# Mutating a minibinder against 5-carboxymethyl-2-hydroxymuconate Delta-isomerase

The binder covered a loop-rich surface of bacterial 5-carboxymethyl-2-hydroxymuconate Delta-isomerase, where a proline and several leucines offered nonpolar contact among lysines, an arginine and the amino terminus. Two helices of the 90-residue minibinder lay against this patch. All structures and effects on binding described here were predicted by computer, and none was measured in a laboratory.

Target sequence: MPHLILECSDNVASAVDFNPLFKTLHQLLADKLPTQITSCKSRIAVYDKYFIGNDFDNGSFVHLTIKILPGRTNELKSKLAQQILDILSAIICRCNFSKTAMSVEILDLSSQYFKK

Starting binder: DAMLDEFMDRVAALFLRLTNLMNARKGFGEDFDDDMERLAGAWQQRLVRFYERYKRRFGSARDLFEFFLRSPEFRELLRQMAEIYRRHAQ

A model of the two together, with the target as the first chain:
Amino acid sequence: MPHLILECSDNVASAVDFNPLFKTLHQLLADKLPTQITSCKSRIAVYDKYFIGNDFDNGSFVHLTIKILPGRTNELKSKLAQQILDILSAIICRCNFSKTAMSVEILDLSSQYFKK
Amino acid sequence: DAMLDEFMDRVAALFLRLTNLMNARKGFGEDFDDDMERLAGAWQQRLVRFYERYKRRFGSARDLFEFFLRSPEFRELLRQMAEIYRRHAQ
Repeated sequence: MPHLILECSDNVASAVDFNPLFKTLHQLLADKLPTQITSCKSRIAVYDKYFIGNDFDNGSFVHLTIKILPGRTNELKSKLAQQILDILSAIICRCNFSKTAMSVEILDLSSQYFKK
Repeated sequence: DAMLDEFMDRVAALFLRLTNLMNARKGFGEDFDDDMERLAGAWQQRLVRFYERYKRRFGSARDLFEFFLRSPEFRELLRQMAEIYRRHAQ
């Protein structure tokens, strides 16, 4: 049920393998929500056209949106989002992208969320 | 609040263990997993209120968790899990 949507600039996508990140995050979400690890689905959207700030220098970004079933407290979601940001940052920094704009957001899925 | 976090982690681990036991017996599909996950979400606020009500009576999250296991709140959680189980078993 958790949906992880990672959006990034193509310079990051070409340099970083995100599969270890997703594996780590699926286990973390399974433990903390809780949920089944098999319910977690992740994907990457890579942008070759983007603009950051008033940028005269090609920057880079990673934005991770995580959508979960409603009912968790804002405190849990905040702590989880911060932990996920730290994990993301560590992976990005190891690939020499320490200046990348990074952000994480946890959203509740709509009550009209259906699947088959 | 480290004690709250540990209490919530202990309840989450138990909930997941019980869910996995139910799956092992019947091989339920994703609809069962979703119903259990919705139940976990619905219980988060109730667990926080339980923690706030009893946190001063116990010196550790473990002791509070053991008390929770003997509480009417846990029996109600089990009843609701059993209801989900029955719906998917038939």

Each candidate was made from the working design, the best sequence up to that point, and compared with it. Mutations always refer to the binder.

## E37I+G41K

On helix 2, E37 hydrogen-bonded to target T35 and, through its backbone, to R72, while resting against L69. G41 grazed the target's P70–R72 loop. The candidate came out far behind in the prediction, with no reliable placement. Lost hydrogen bonding or crowding of the loop could have been responsible.

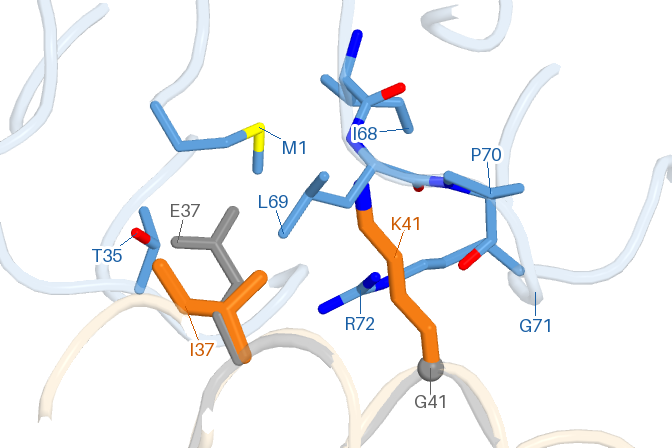
E37I+G41K laid onto the earlier pose near target T35, L69 and R72, with old side chains gray, new ones orange and target residues blue. Here and below, any dashes link polar atoms that lie close in one sampled model; the text follows the consensus of the predictions, so the two can differ.

## W43F

W43, on helix 2, had no consistent contact with the target. Predicted affinity was about the same with phenylalanine, and the mutation was not kept. The smaller ring also made no lasting contact, which probably explained the indifference.

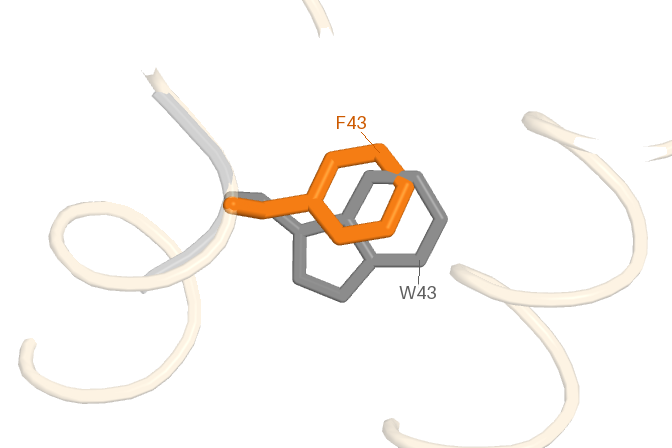
W43F, with no target residue near enough to be drawn.

## T19Q+E30Q

T19 on helix 1 only brushed target Q36, while E30 on helix 2 formed a salt bridge with target K115. The pair was predicted to strengthen binding and became the working design. The longer Q19 settled against Q36, and Q30 held K115 through a hydrogen bond. Extra reach at position 19 may have helped, but neither mutation was tested alone.

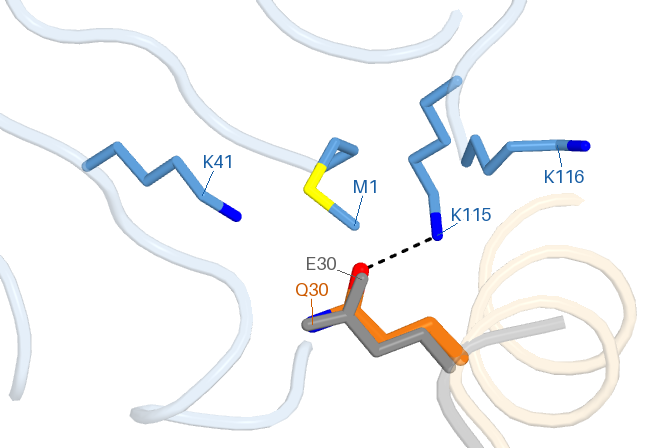
E30Q beside target M1, K41 and K115.

## D5Y+A12Y+N20Q

Along helix 1, D5 paired with target K79, A12 sat against target P34, and N20 hydrogen-bonded to target Q36. This candidate was predicted to bind much more weakly. No trustworthy complex emerged, so the lost charge pair and the bulk beside P34 were only suspects.

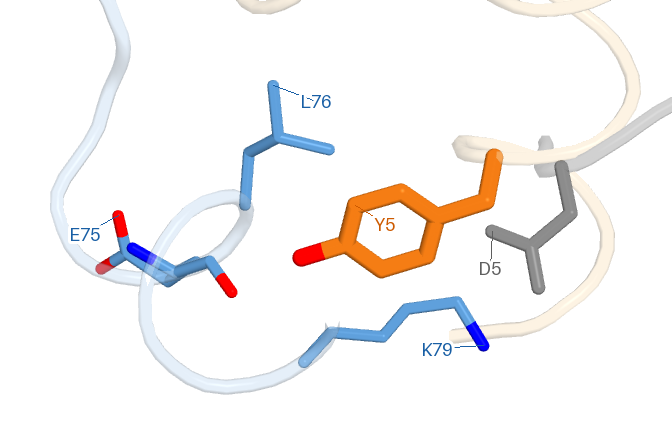
D5Y near target E75, L76 and K79.

## D5T+D34N

Both aspartates made salt bridges, D5 to target K79 and D34, on helix 2, to target K115. Predicted affinity was far lower, and the binder's position became uncertain. Removing two negative charges plausibly made it a poorer match for this lysine-bearing surface.

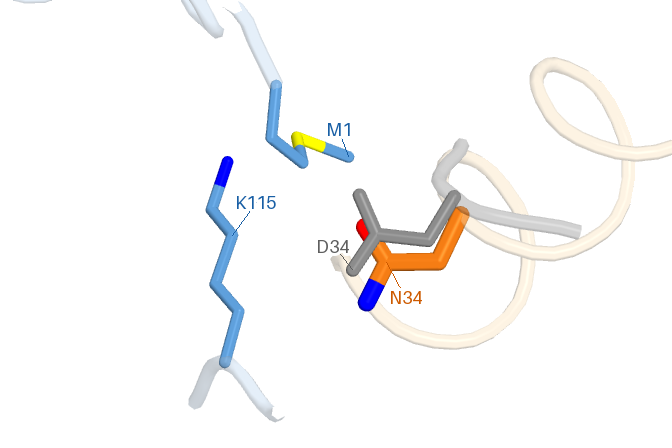
D34N with target M1 and K115.

## D5Q+A12Y+G41L

D5 bridged to target K79, A12 met target P34, and G41 lightly touched target G71 and R72. Replacing all three was predicted to diminish binding sharply, and no convincing docking remained. The candidate combined a lost charge with large groups at two possibly tight sites, and these effects could not be separated.

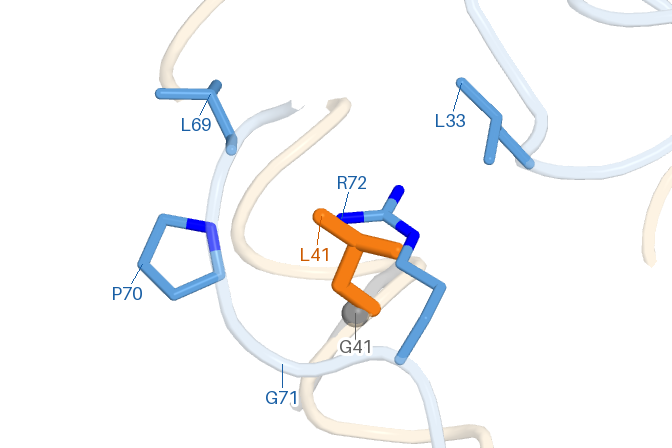
G41L superimposed on the earlier pose, beside target P70, G71 and R72.

## Q30R+Q44K

Q30 hydrogen-bonded to target K115, and Q44, farther along helix 2, leaned on target R72. In the prediction this pair fell far behind, without a dependable binding mode. Each mutation put a positive charge near an existing one, making repulsion a reasonable guess.

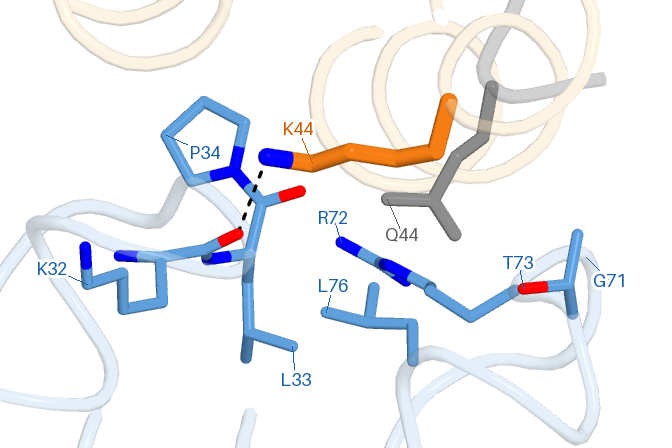
Q44K near target R72, T73 and L76.

## N23Y+A40Y+Q44Y

N23 on helix 1 made no regular target contact, whereas on helix 2, A40 touched target P34 and Q44 touched target R72. The three tyrosines were predicted to boost binding and were carried forward.

Y40 covered target L33 as well as P34, and Y44 spread across target R72, T73 and L76. Y23 still had no stable partner. Broader packing by the rings at 40 and 44 was the likeliest explanation, although no mutation was isolated.

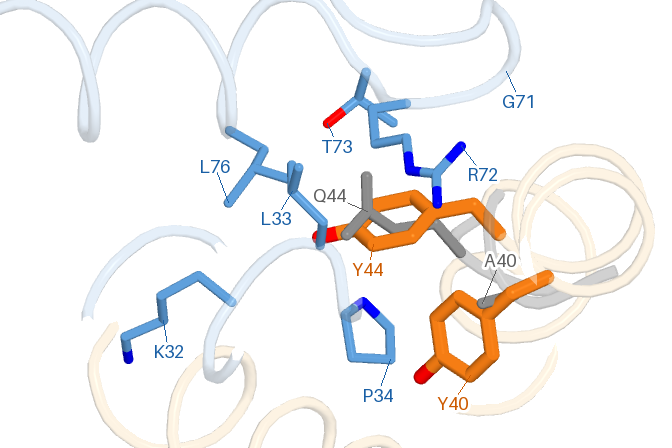
A40Y+Q44Y against target L33, P34, R72, T73 and L76.

## L16H+E37K

L16 on helix 1 lay against target P34. E37 hydrogen-bonded to target T35 and the backbone of M1, and also contacted L69. The candidate was predicted to bind far more weakly and could not be placed reliably. Lysine cannot accept hydrogen bonds as glutamate does, and histidine may have been too polar for the proline contact.

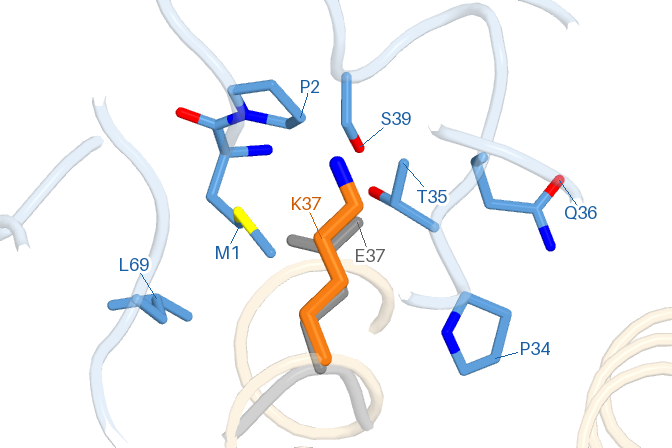
E37K overlaid on the earlier pose, near target M1, T35 and L69.

## L16V+D34S+Y44F

L16 contacted target P34, D34 paired with target K115, and Y44 covered target R72, T73 and L76. Predicted affinity dropped steeply. V16 and F44 retained those partners, but S34 lost the salt bridge and only skimmed target M1 and L69. That pointed to position 34, without clearing the other two mutations.

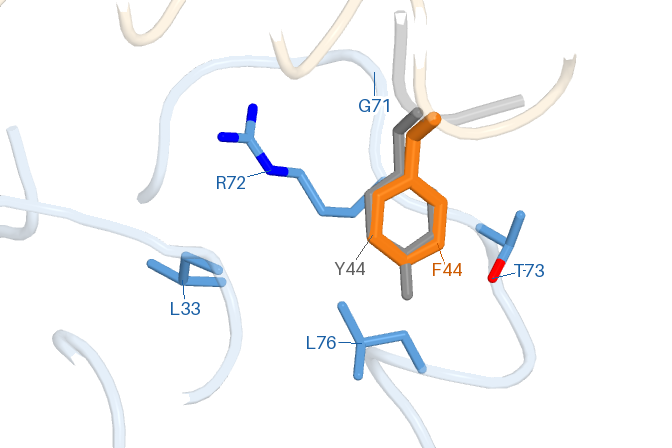
Y44F alongside target R72, T73 and L76.

## Q19L+Y44I

Q19 rested on target Q36, and Y44 on target R72, T73 and L76. These aliphatic replacements came out well behind in the prediction, leaving the complex poorly defined. A short, branched isoleucine probably could not span the ring's footprint, and leucine may have suited the polar Q36 less.

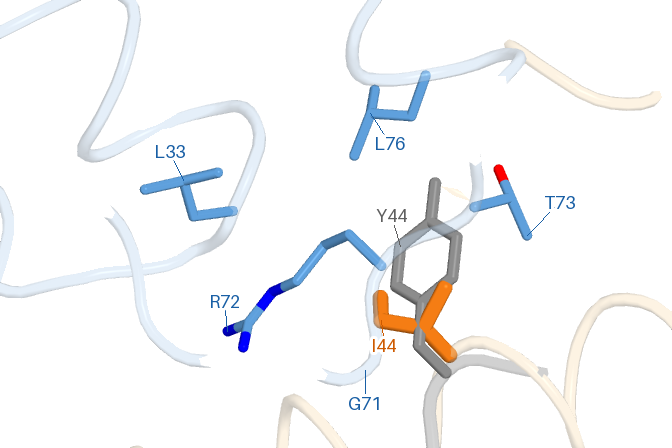
Y44I placed on the earlier pose, with target R72, T73 and L76.

## A12I

The methyl group of A12 sat against target P34. Isoleucine alone was predicted to weaken binding greatly, with no credible docked arrangement. The space beside the proline seemed too tight for a bulky side chain, a reading consistent with both earlier A12Y candidates.

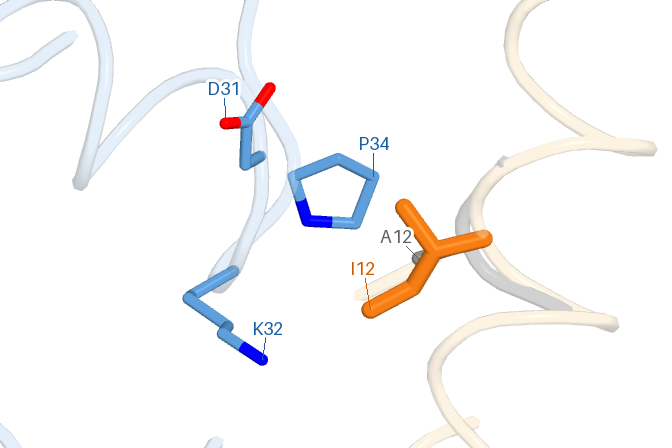
A12I next to target D31, K32 and P34.

## A12P+L16I+Q19E

A12 and L16 shared target P34, and Q19 lay against target Q36. Predicted affinity was much lower, and the contacts rearranged. P12 met target K32, I16 touched target D31 and P34, and E19 hydrogen-bonded to Q36. Binder D9 switched from target K32 to K79. Although binder F15 and Y44 gained contacts, N20 and Q30 lost their hydrogen bonds to the target. Proline may have distorted helix 1 and shifted its seating.

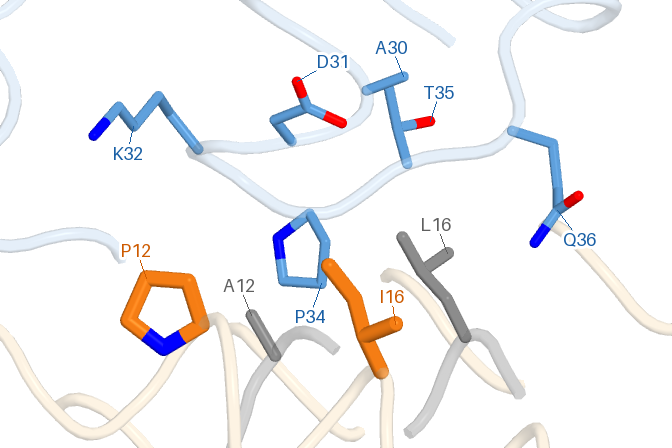
A12P+L16I near target D31, K32 and P34.

## L16Y+N20T+Y40D

L16 touched target P34, N20 hydrogen-bonded to target Q36, and Y40 covered target L33 and P34. The combination was predicted to weaken binding severely, and no clear pose was found. Crowding at 16 or a carboxylate facing nonpolar surface at 40 could have spoiled the fit around the proline.

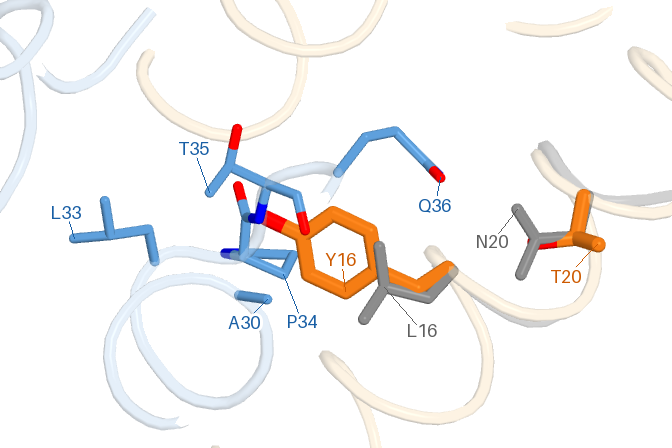
L16Y+N20T mapped onto the earlier pose, beside target P34, T35 and Q36.

## D34E

D34 lay against target K115 and formed a salt bridge with it. With one more methylene, the candidate was predicted to bind far more tightly, and it became the working design. E34 kept both interactions and also reached target M1. Binder Q30 lost its packing against K115, and binder E37 its packing against target T35. The longer acid apparently more than compensated by adding contact while preserving the charge pair.

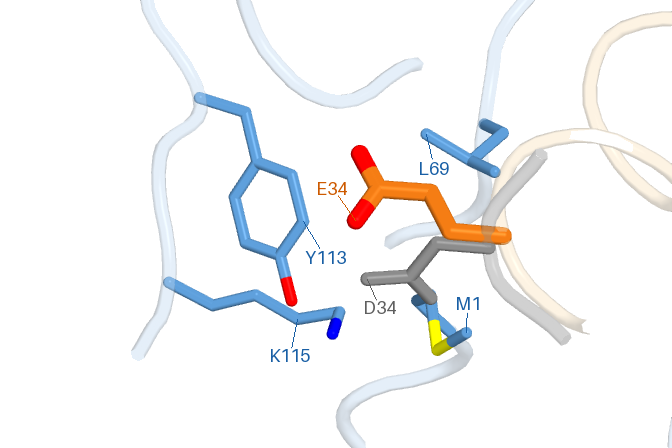
D34E among target M1, L69, Y113 and K115.

## N20L

N20 made a hydrogen bond to target Q36. Leucine left predicted affinity essentially unchanged and was not adopted. L20 had no persistent target contact, while binder E37 regained its packing against target T35. The hydrogen bond was probably worth little, or its loss was offset.

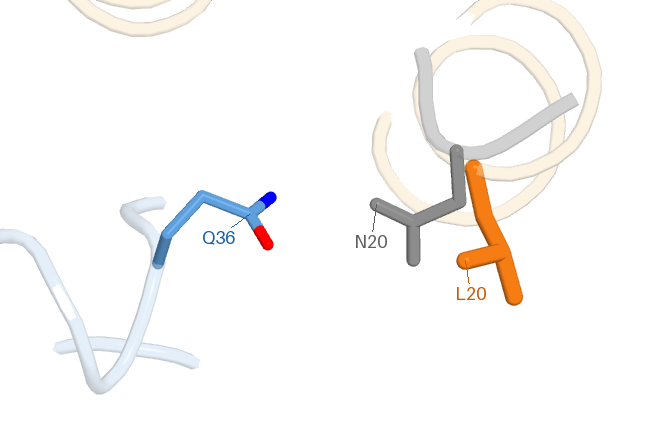
N20L near target Q36.

## D33M

D33, on helix 2, rested against target Q36. Methionine put the candidate far behind in the prediction. M33 still touched Q36, but binder E34 lost its salt bridge to target K115. Binder E37 lost its backbone hydrogen bond to target R72 while gaining packing against T35. The damage therefore appeared indirect, passing through neighbouring contacts.

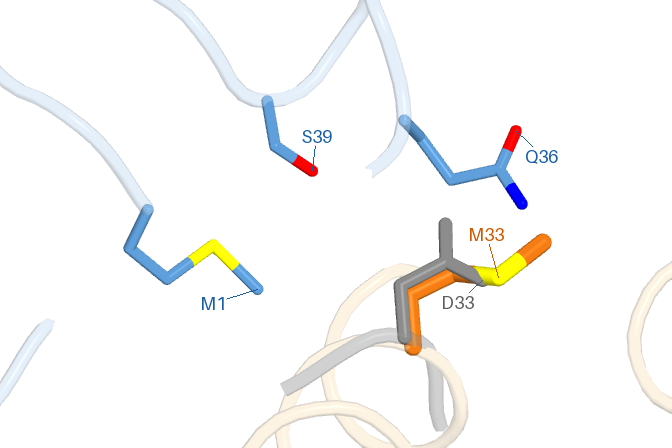
D33M with target M1, Q36 and S39.

## D9A+E37Q+Y40M

D9 on helix 1 paired with target K32, E37 engaged target M1, T35, L69 and R72, and Y40 lay over target L33 and P34. Predicted affinity was far lower, with no well-supported complex. Two acids and an aromatic ring disappeared together, and any of those losses might have mattered.

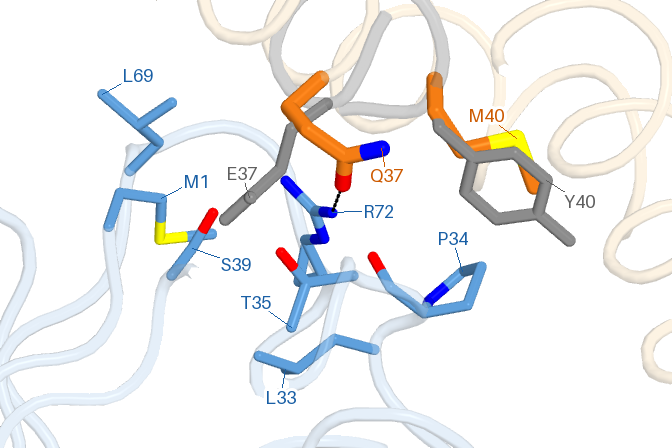
E37Q+Y40M near target M1, L33, P34, T35 and L69.

## Q19T+G41A

In the working design, Q19 only grazed target Q36, and G41 skirted the target's P70–R72 loop. These modest changes were predicted to diminish binding greatly. T19 stayed in marginal contact, while A41 pressed against R72, and binder E37 exchanged its backbone hydrogen bond to R72 for a salt bridge. Even a methyl group at 41 may have disturbed the close approach, though the reversion at 19 could have contributed.

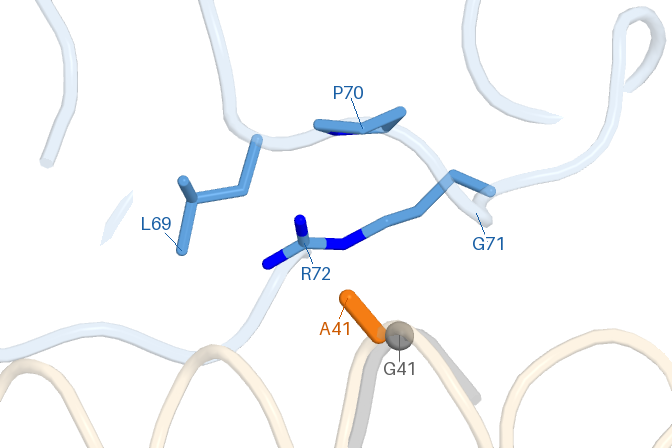
G41A beside target L69, P70, G71 and R72.

## T19Q+N23Y+E30Q+D34E+A40Y+Q44Y

The best design overall carried these six mutations and was predicted to bind far more tightly than the starting binder, with a confidently modelled interface.

Final binder: DAMLDEFMDRVAALFLRLQNLMYARKGFGQDFDEDMERLYGAWYQRLVRFYERYKRRFGSARDLFEFFLRSPEFRELLRQMAEIYRRHAQ

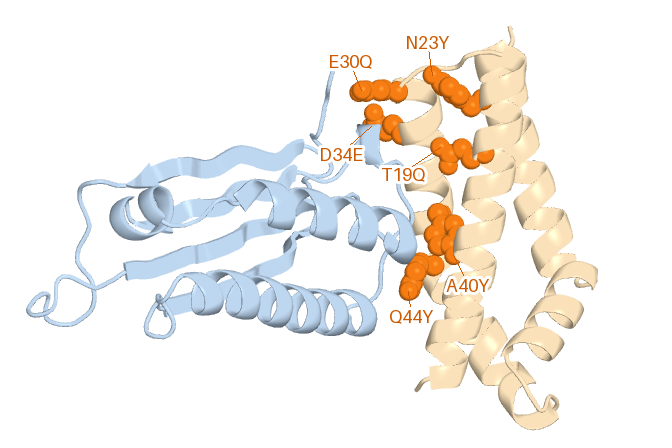
The whole final complex, with the target pale blue, the binder pale orange and side chains that differ from the start as orange spheres.

The predictions favored acids facing the target's lysines: binder D5 at K79, D9 at K32, and D31 and E34 at K115. The clearest evidence was at position 34, where glutamate alone came out far ahead of aspartate. Binder E37 tied together target M1, T35, L69 and R72, and every candidate replacing it fell behind, though always with other mutations present.

For packing, the predictions favored a small alanine at 12 and leucine at 16 around target P34, with tyrosines at 40 and 44 covering target L33, P34, R72, T73 and L76. They also supported keeping aspartate at 33 and, less directly, glycine at 41, whereas positions 20 and 43 each tolerated a single replacement. Bulk at 12 and methionine at 33 were the clearest things to avoid. The combined mutations also argued against removing interface acids, placing positive charges opposite target R72 and K115, introducing proline into helix 1, and adding a side chain at 41.